# Nanobody design against a Lar family restriction alleviation protein

The target, a Lar family restriction alleviation protein from Pseudomonadota (possibly one domain of it): MAKYQCPVCGFPELREAPYSDGHGSFEICQCCGFQFGVSDNDCNVTFDEWKRVWVARGMPWESSDYLKPAGWNPKEQLKIAGLWDFET

The starting nanobody, numbered sequentially along the chain: QVQLQESGGGLVQAGGSLRLSCTYSGQTGPIIKLGWFRQAPGKERETVATIFTLIPDIQYADAVKGRFTISRDNAKDTVYLEMNSLKPEDTAVYYCASLVVGGGGRLPWNWGQGTQVTVSS

Backbone model:
């Protein structure tokens, strides 16, 4: 029942820790689409780079398999997670 | 289906210049990164230059900094590599690649078929 916060977009309900014992979970974040152990290792994209790309795309809900949570606000999600740094 | 097609390769003397082009089509979602890679005989494929499409980040391999320039033209769905001050060590097959959002986690790069660049002394 433990849930983990996505280090890219702040989504609070990852099913697995992004990394354990040096290995990515291979979970795809429902919200931003980052896949741990793949996007970073195989695609050479950092968490910050993916965040910046996702924000530039308008912070879309990426999953086709899971519904966007009611009342979801991606900017507030980033702010709560301490990941919003686009304004002065 | 995703397609990337390179052109502009050839034989050039050391110190010369070439411009590679790559047109891409059939992408299943937004492209987040485009790149040029190369593989010389007997060596592993290596990154040459990459460009993000939506943020201002560009990366170059140390061996090509100051000599090569990556750029793109969104209107033509084309990415370029301008290669100046070419050296025999730059001889390789050059590949274009794209990284696309959405379900590409198992196959993170989509590759072109490559174009040969040969730099003679």
């Amino acid at each position: 029942m433990a849930k983990y916060q996505c280090p890219v977009c702040g989504f609070p309900e990852l099913r697995e820790a992004p990394y354990s014992d040096g290995h990515g979970s291979f979970e795809i974040c429902q919200c931003c689409g980052f896949q741990f152990g793949v996007s970073d290792n195989d695609c050479n994209v950092t968490f910050d780079e993916w965040k910046r790309v996702w924000v530039a795309r308008g912070m879309p809900w990426e999953s086709s398999d899971y519904l966007k949570p009611a009342g979801w606000n991606p900017k507030e999600q980033l702010k709560i997670a301490g990941l919003w740094d686009f304004e002065t | 289906q995703v397609q990337l097609q390179e052109s502009g390769g050839g034989l050039v003397q050391a110190g010369g210049s070439l411009r590679l082009s790559c047109t891409y089509s059939g992408q299943t979602g937004p492209i987040i990164k485009l790149g040029w890679f190369r593989q010389a005989p007997g060596k592993e494929r290596e990154t040459v230059a990459t460009i993000f499409t939506l943020i201002p980040d560009i990366q170059y391999a140390d061996a090509v900094k100051g000599r090569f320039t990556i750029s793109r033209d969104n209107a033509k769905d084309t990415v370029y590599l301008e290669m100046n001050s070419l050296k025999p060590e730059d001889t390789a097959v050059y590949y274009c690649a794209s990284l696309v959002v959405g379900g590409g986690g198992r196959l993170p790069w989509n590759w072109g078929q490559g174009t040969q660049v040969t730099v003679s002394s």

All structures and binding effects here were predicted by computer, and none was measured.

## CDR3 and CDR1 beside target Q35 and N44

The first mutant, R106Q, replaced a CDR3 arginine that only grazed target Q35. It matched the starting design in silico and was not kept. Q106 found no stable partner, although binder W109 gained packing against target C43. The arginine's charge apparently added little in this setting.

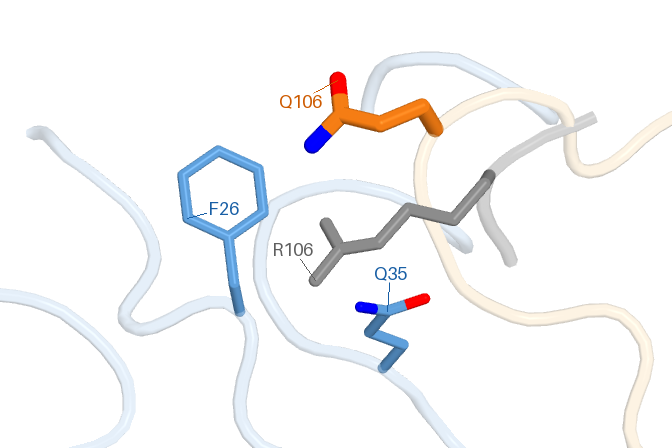
R106Q near target F26 and Q35, with the old side chain in gray, the new one in orange and target residues in blue. These views use one predicted model apiece and draw its polar contacts as dashes; the text counts only contacts that most of the models share.

K33F removed a CDR1 lysine that hydrogen-bonded to the backbone of target N44. The result in silico was about even, so the starting design remained the running best. The nanobody docked differently, with F33 against target V53, A56 and R57. This new packing may have offset the lost hydrogen bond.

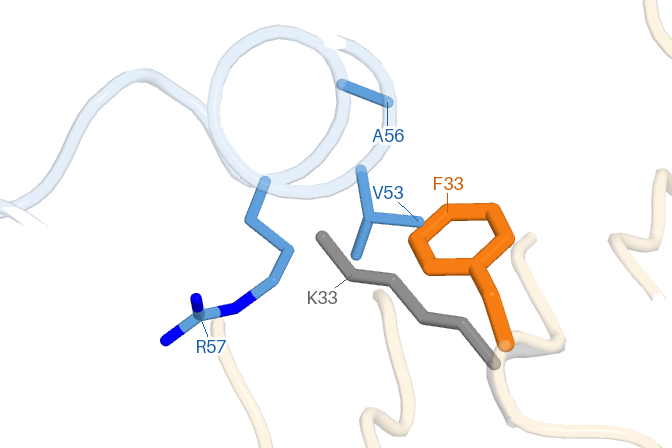
K33F with target V53, A56 and R57, the old binder laid onto the new pose.

## CDR2 and the helix around target E49

F52M/G105Q changed a CDR2 phenylalanine that lay against target V45, E49 and V53, along with a CDR3 glycine that brushed target Q35. The mutant underperformed the running best by a wide margin in silico. It could not be placed reliably on the target. Losing the ring's broad contact was a plausible cause, but the two effects could not be separated.

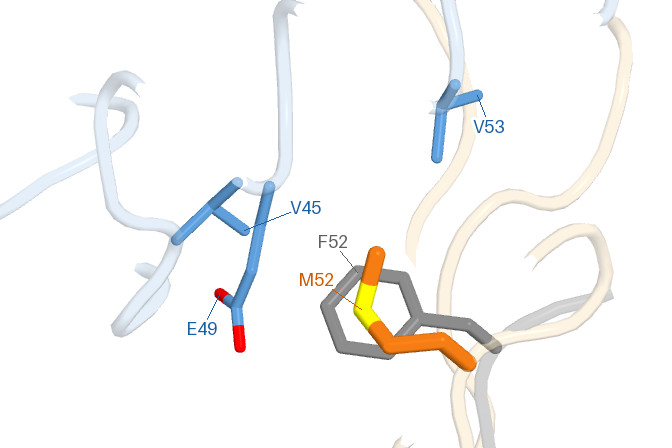
F52M with target V45, E49 and V53.

F52L altered the same phenylalanine alone, exchanging the ring that covered target V45, E49 and V53 for a branched side chain. In silico it underperformed severely. No dependable binding mode emerged. Since leucine is also hydrophobic, the site probably needed the size and flat shape of the ring as well.

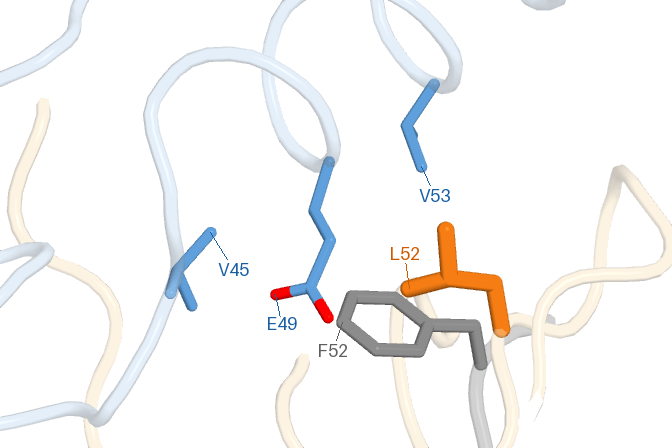
F52L with target V45, E49 and V53.

In D57S/G103S, the CDR2 aspartate had sat close to the like charge of target E49, while the CDR3 glycine had no lasting contact. This mutant outperformed the running best in silico and took its place. Binder S57 hydrogen-bonded to target E49, binder W109 packed against target C43, and S103 remained without a stable partner. Trading charge repulsion for a hydrogen bond was the likeliest explanation, though neither mutation was tested alone.

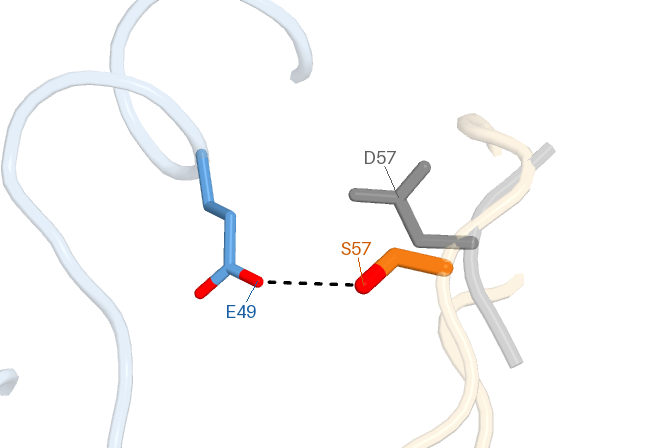
D57S with target E49.

L54G/I55Y changed two CDR2 neighbors: L54 had rested on target R57, and I55 on target E49, R52 and V53. The pair heavily underperformed in silico. The prediction gave no trustworthy pose. Glycine removes a side chain and loosens the backbone, while tyrosine adds bulk, so either could have upset the loop's fit against the helix.

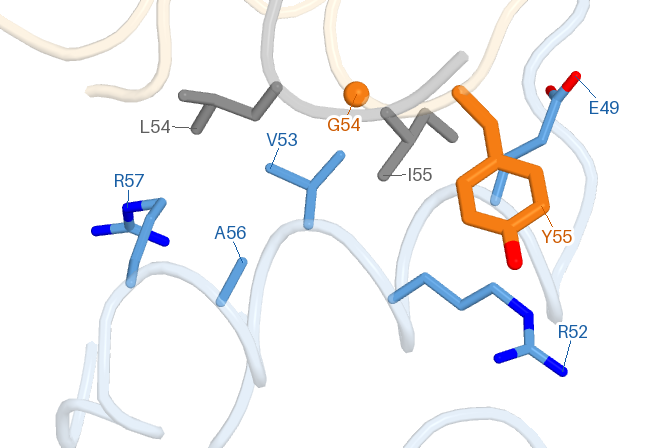
L54G/I55Y with target E49, R52, V53, A56 and R57.

F52M was then tried alone on the running best, again replacing the ring over target V45, E49 and V53. It underperformed in silico. M52 kept the contact with target E49 but lost both valines. As with leucine, a non-aromatic side chain seemed unable to cover the whole patch.

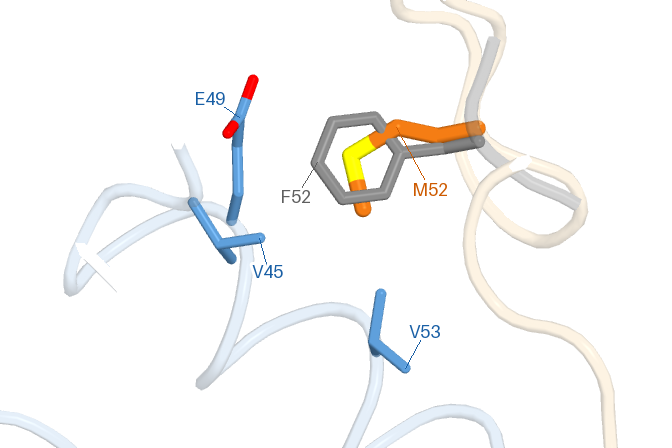
F52M with target V45, E49 and V53.

I55K put a positive charge where isoleucine had packed against target E49, R52 and V53. The mutant underperformed the running best sharply in silico. Its placement on the target was uncertain. Although lysine might have paired with target E49, it would also have approached the positive target R52 and given up a compact hydrophobic contact, which probably mattered more.

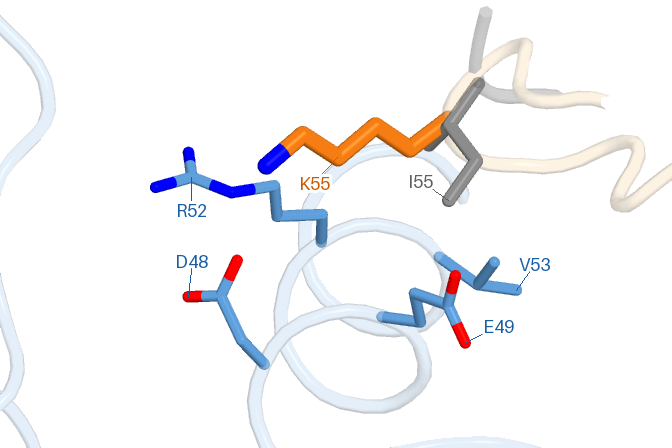
I55K with target D48, E49, R52 and V53, the mutant laid onto the earlier design's pose.

## Contacts around target C43 and R57

K33L/V101D replaced the lysine, by now hydrogen-bonded to the backbone of both target C43 and N44, and a CDR3 valine that leaned on target R57. In silico, this combination underperformed by a large amount. No convincing complex was predicted. Leucine cannot make the lysine's side-chain hydrogen bonds, and aspartate is a poor substitute for nonpolar packing even beside an arginine, so both may have contributed.

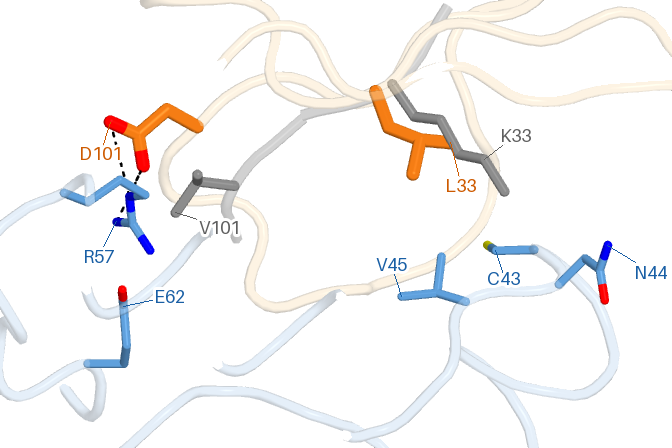
K33L/V101D with target C43, N44, V45, R57 and E62.

F52L/W109K combined a change to the ring over target V45, E49 and V53 with the removal of a CDR3 tryptophan. That tryptophan had hydrogen-bonded to the backbone of target D42 and packed against target C43. The mutant greatly underperformed in silico. It lacked a reliable pose, as F52L had on its own, so little could be inferred about W109K.

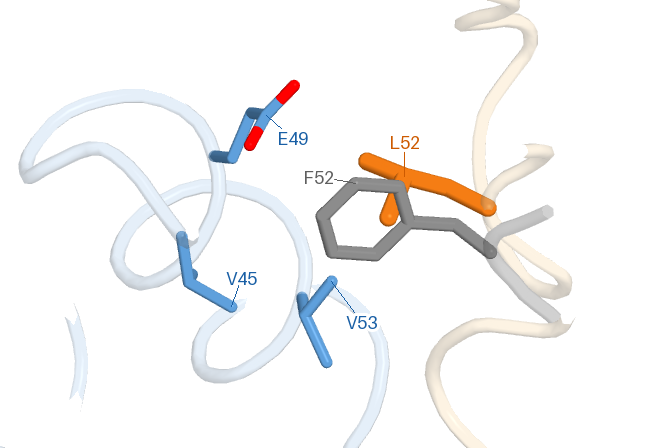
F52L with target V45, E49 and V53.

K33F was repeated on the running best, where the lysine bonded to the backbone of target C43 and N44. This time it underperformed in silico. The binder again shifted, bringing F33 onto target V53, A56 and R57. The alternative pose had matched the starting design, but apparently could not match an improved version of the original arrangement.

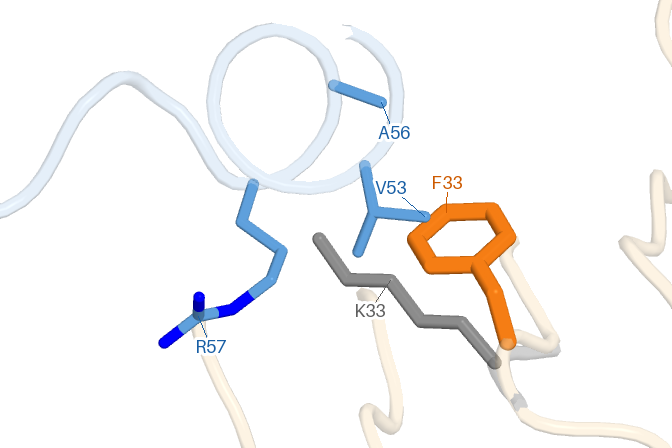
K33F with target V53, A56 and R57, the old binder laid onto the new pose.

L54V/S57G shortened the leucine that touched target R57 and removed the serine hydroxyl bonded to target E49. The running best stayed, as this mutant underperformed it in silico. V54 contacted target V53 and A56 instead, and G57 had no stable contact. In CDR3, L107 gained target W50 while P108 lost target V38 and C43. The missing hydrogen bond and the shorter reach at position 54 were both plausible costs.

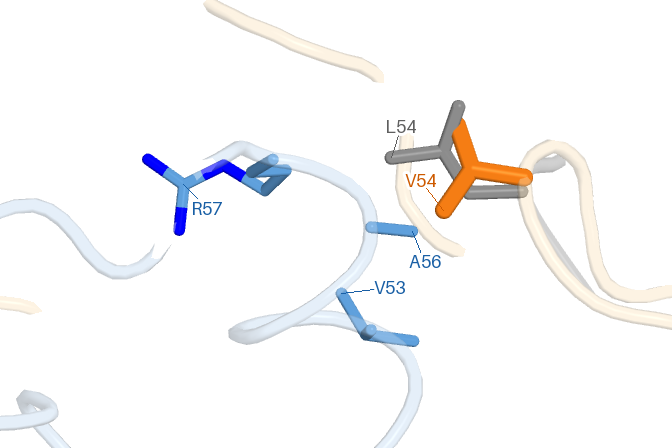
L54V with target V53, A56 and R57.

P108Q replaced a CDR3 proline that sat against target V38 and C43. The mutant outperformed in silico and became the running best. Q108 itself held no lasting contact, but binder R106 now packed against target I28, and binder L107 against target C43 and W50. Releasing proline's backbone constraint probably let these neighbors settle onto the target, which would have outweighed the proline's own contacts.

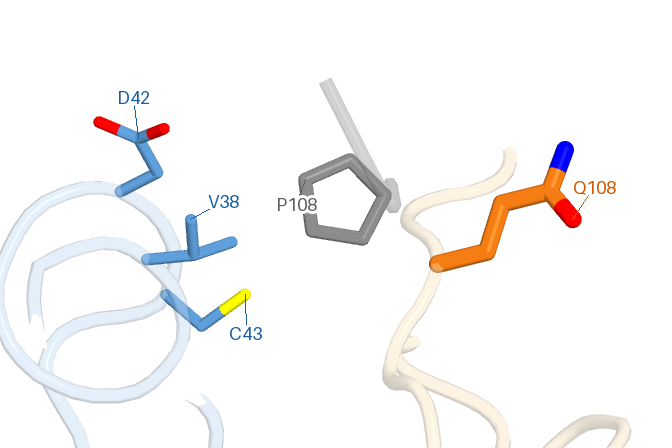
P108Q with target V38, D42 and C43.

## The interface rim and the helix face

S103F put a large ring in place of a CDR3 serine that skimmed target S64. In silico it underperformed the running best. F103 found no stable partner. An exposed hydrophobic group may have suited this loop less well than a small residue, though the contacts did not establish a cause.

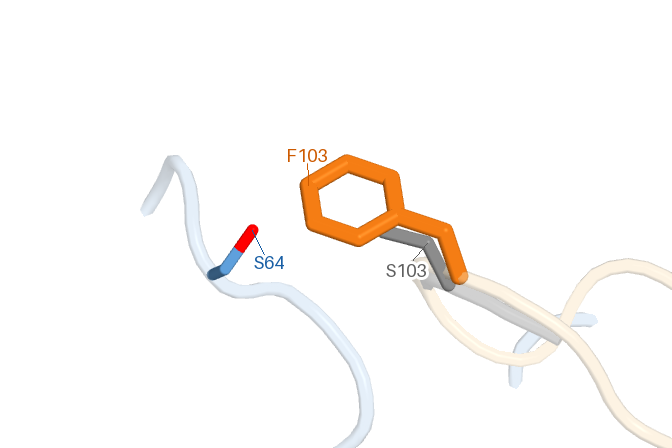
S103F with target S64.

P30E changed a CDR1 proline that had no persistent contact with the target. It outperformed the running best in silico and was carried forward. E30 made no stable contact either, while binder L54 gained packing against target A56. The benefit may have come indirectly from a freer CDR1 backbone or the added charge, but the contacts left it largely unexplained.

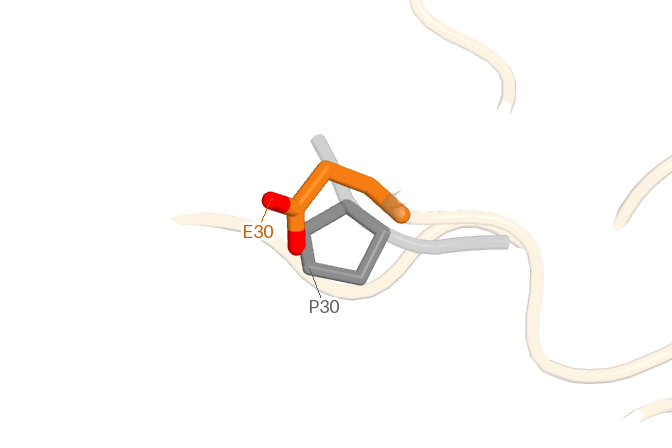
P30E, with no target residue close enough to be drawn.

I55Y/L99M replaced the isoleucine against target E49, R52 and V53 and a CDR3 leucine against target C43. The mutant underperformed drastically in silico. Y55 kept only target R52 and V53, while M99 touched target C43 and V45. Binder E30 gained a salt bridge to target R57, binder L107 reached target V45, and binder W109 bonded to the backbone of target C43.

However, binder K33 lost its bond to target C43, binder F52 left target V45, and binder S57 lost its bond to target E49. The new contacts apparently did not compensate for disturbing these central ones. Tyrosine's bulk may have displaced CDR2, but it was never tested alone.

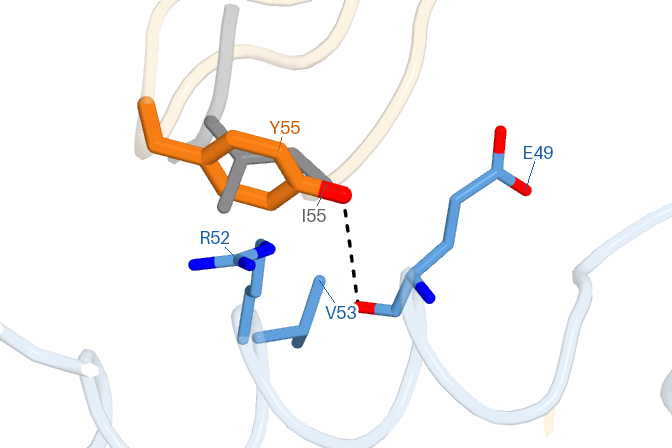
I55Y with target E49, R52 and V53.

G102L added a side chain at a CDR3 position with no regular target contact. The mutant performed on a par with the running best in silico and was not adopted. L102 stayed clear of the target, although binder L107 picked up target S39. The position appeared to have room for leucine without offering it a partner.

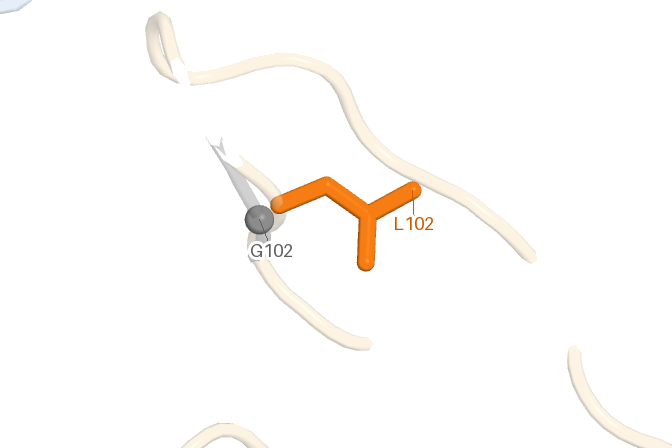
G102L, with no target residue close enough to be drawn.

L34F enlarged a CDR1 leucine that had no stable contact with the target. In silico it made little difference, and the running best was unchanged. F34 also made no stable contact, and binder W109 lost its packing against target C43. That contact seemed to count for little by itself.

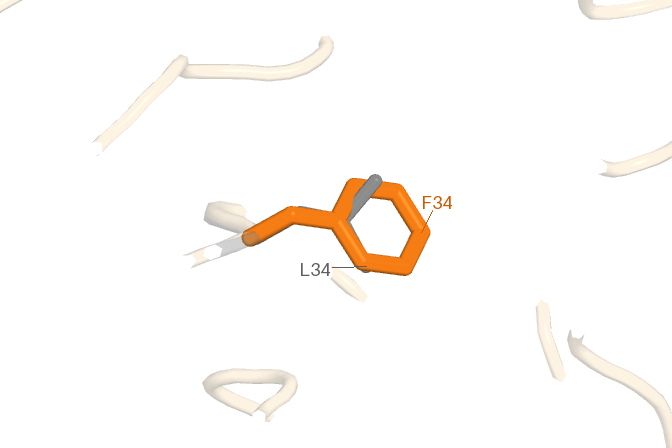
L34F, with no target residue close enough to be drawn.

F52Y/G105N added a hydroxyl to the ring over target V45, E49 and V53, and replaced a glycine whose backbone now hydrogen-bonded to target E62. The pair underperformed the running best by far in silico. Y52 bonded to target E49 and still packed against target E49 and V53, but lost target V45. N105 only grazed target G33 and E62. Binder L54 also lost target A56, and binder V101 lost target W50 and R57. One new hydrogen bond probably could not repay these losses, whichever mutation caused them.

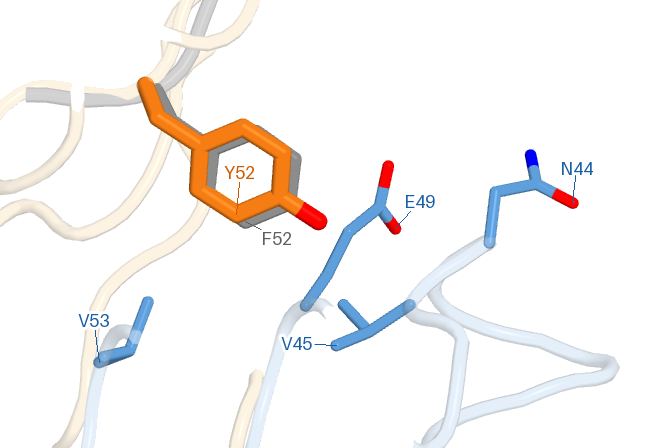
F52Y with target N44, V45, E49 and V53.

## The complex and what the target wants

The best design overall carried P30E/D57S/G103S/P108Q. It far outperformed the starting design in silico, and its interface was predicted with confidence.

Its sequence: QVQLQESGGGLVQAGGSLRLSCTYSGQTGEIIKLGWFRQAPGKERETVATIFTLIPSIQYADAVKGRFTISRDNAKDTVYLEMNSLKPEDTAVYYCASLVVGSGGRLQWNWGQGTQVTVSS

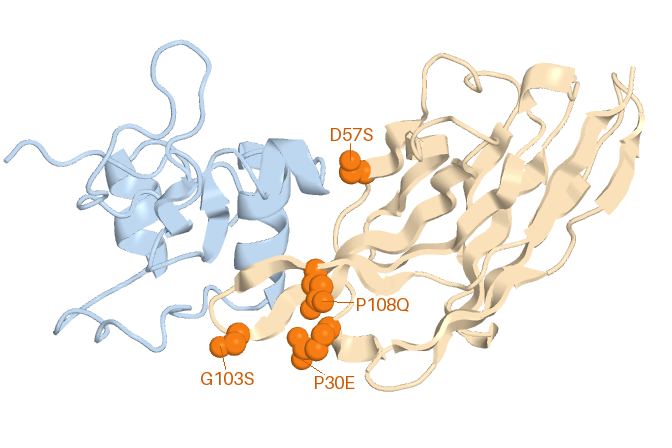
The whole final complex, with the target in pale blue, the binder in pale orange and the side chains that differ from the start as orange spheres.

The predictions favored hydrophobic cover over the target helix running from E49 to R57, supplied by binder I32, F52, L54, I55 and V101. Position 52 did best with phenylalanine, which spanned target V45, E49 and V53, and position 55 with compact, uncharged isoleucine. Around this patch they favored hydrogen-bond donors: binder K33 to the backbone of target C43 and N44, and a small neutral serine at binder position 57 to target E49. Binder Q59 also bonded to target N44 and E49, but was never varied.

In CDR3, the favored arrangement had glutamine in place of proline at 108, with binder L107 against target C43 and W50 and binder R106 against target I28. Binder L99 and W109 also covered target C43, W109 bonded to the backbone of target D42, and the backbone of binder G105 bonded to target E62. In CDR1, glutamate was preferred to proline at 30, for unclear reasons.

The predictions argued against leucine or methionine at binder position 52, lysine at 55, and phenylalanine at 33 or 103. With less certainty, because these changes came in pairs, they also disfavored an acidic side chain beside target E49, tyrosine at binder position 52 or 55, and a smaller residue at 54.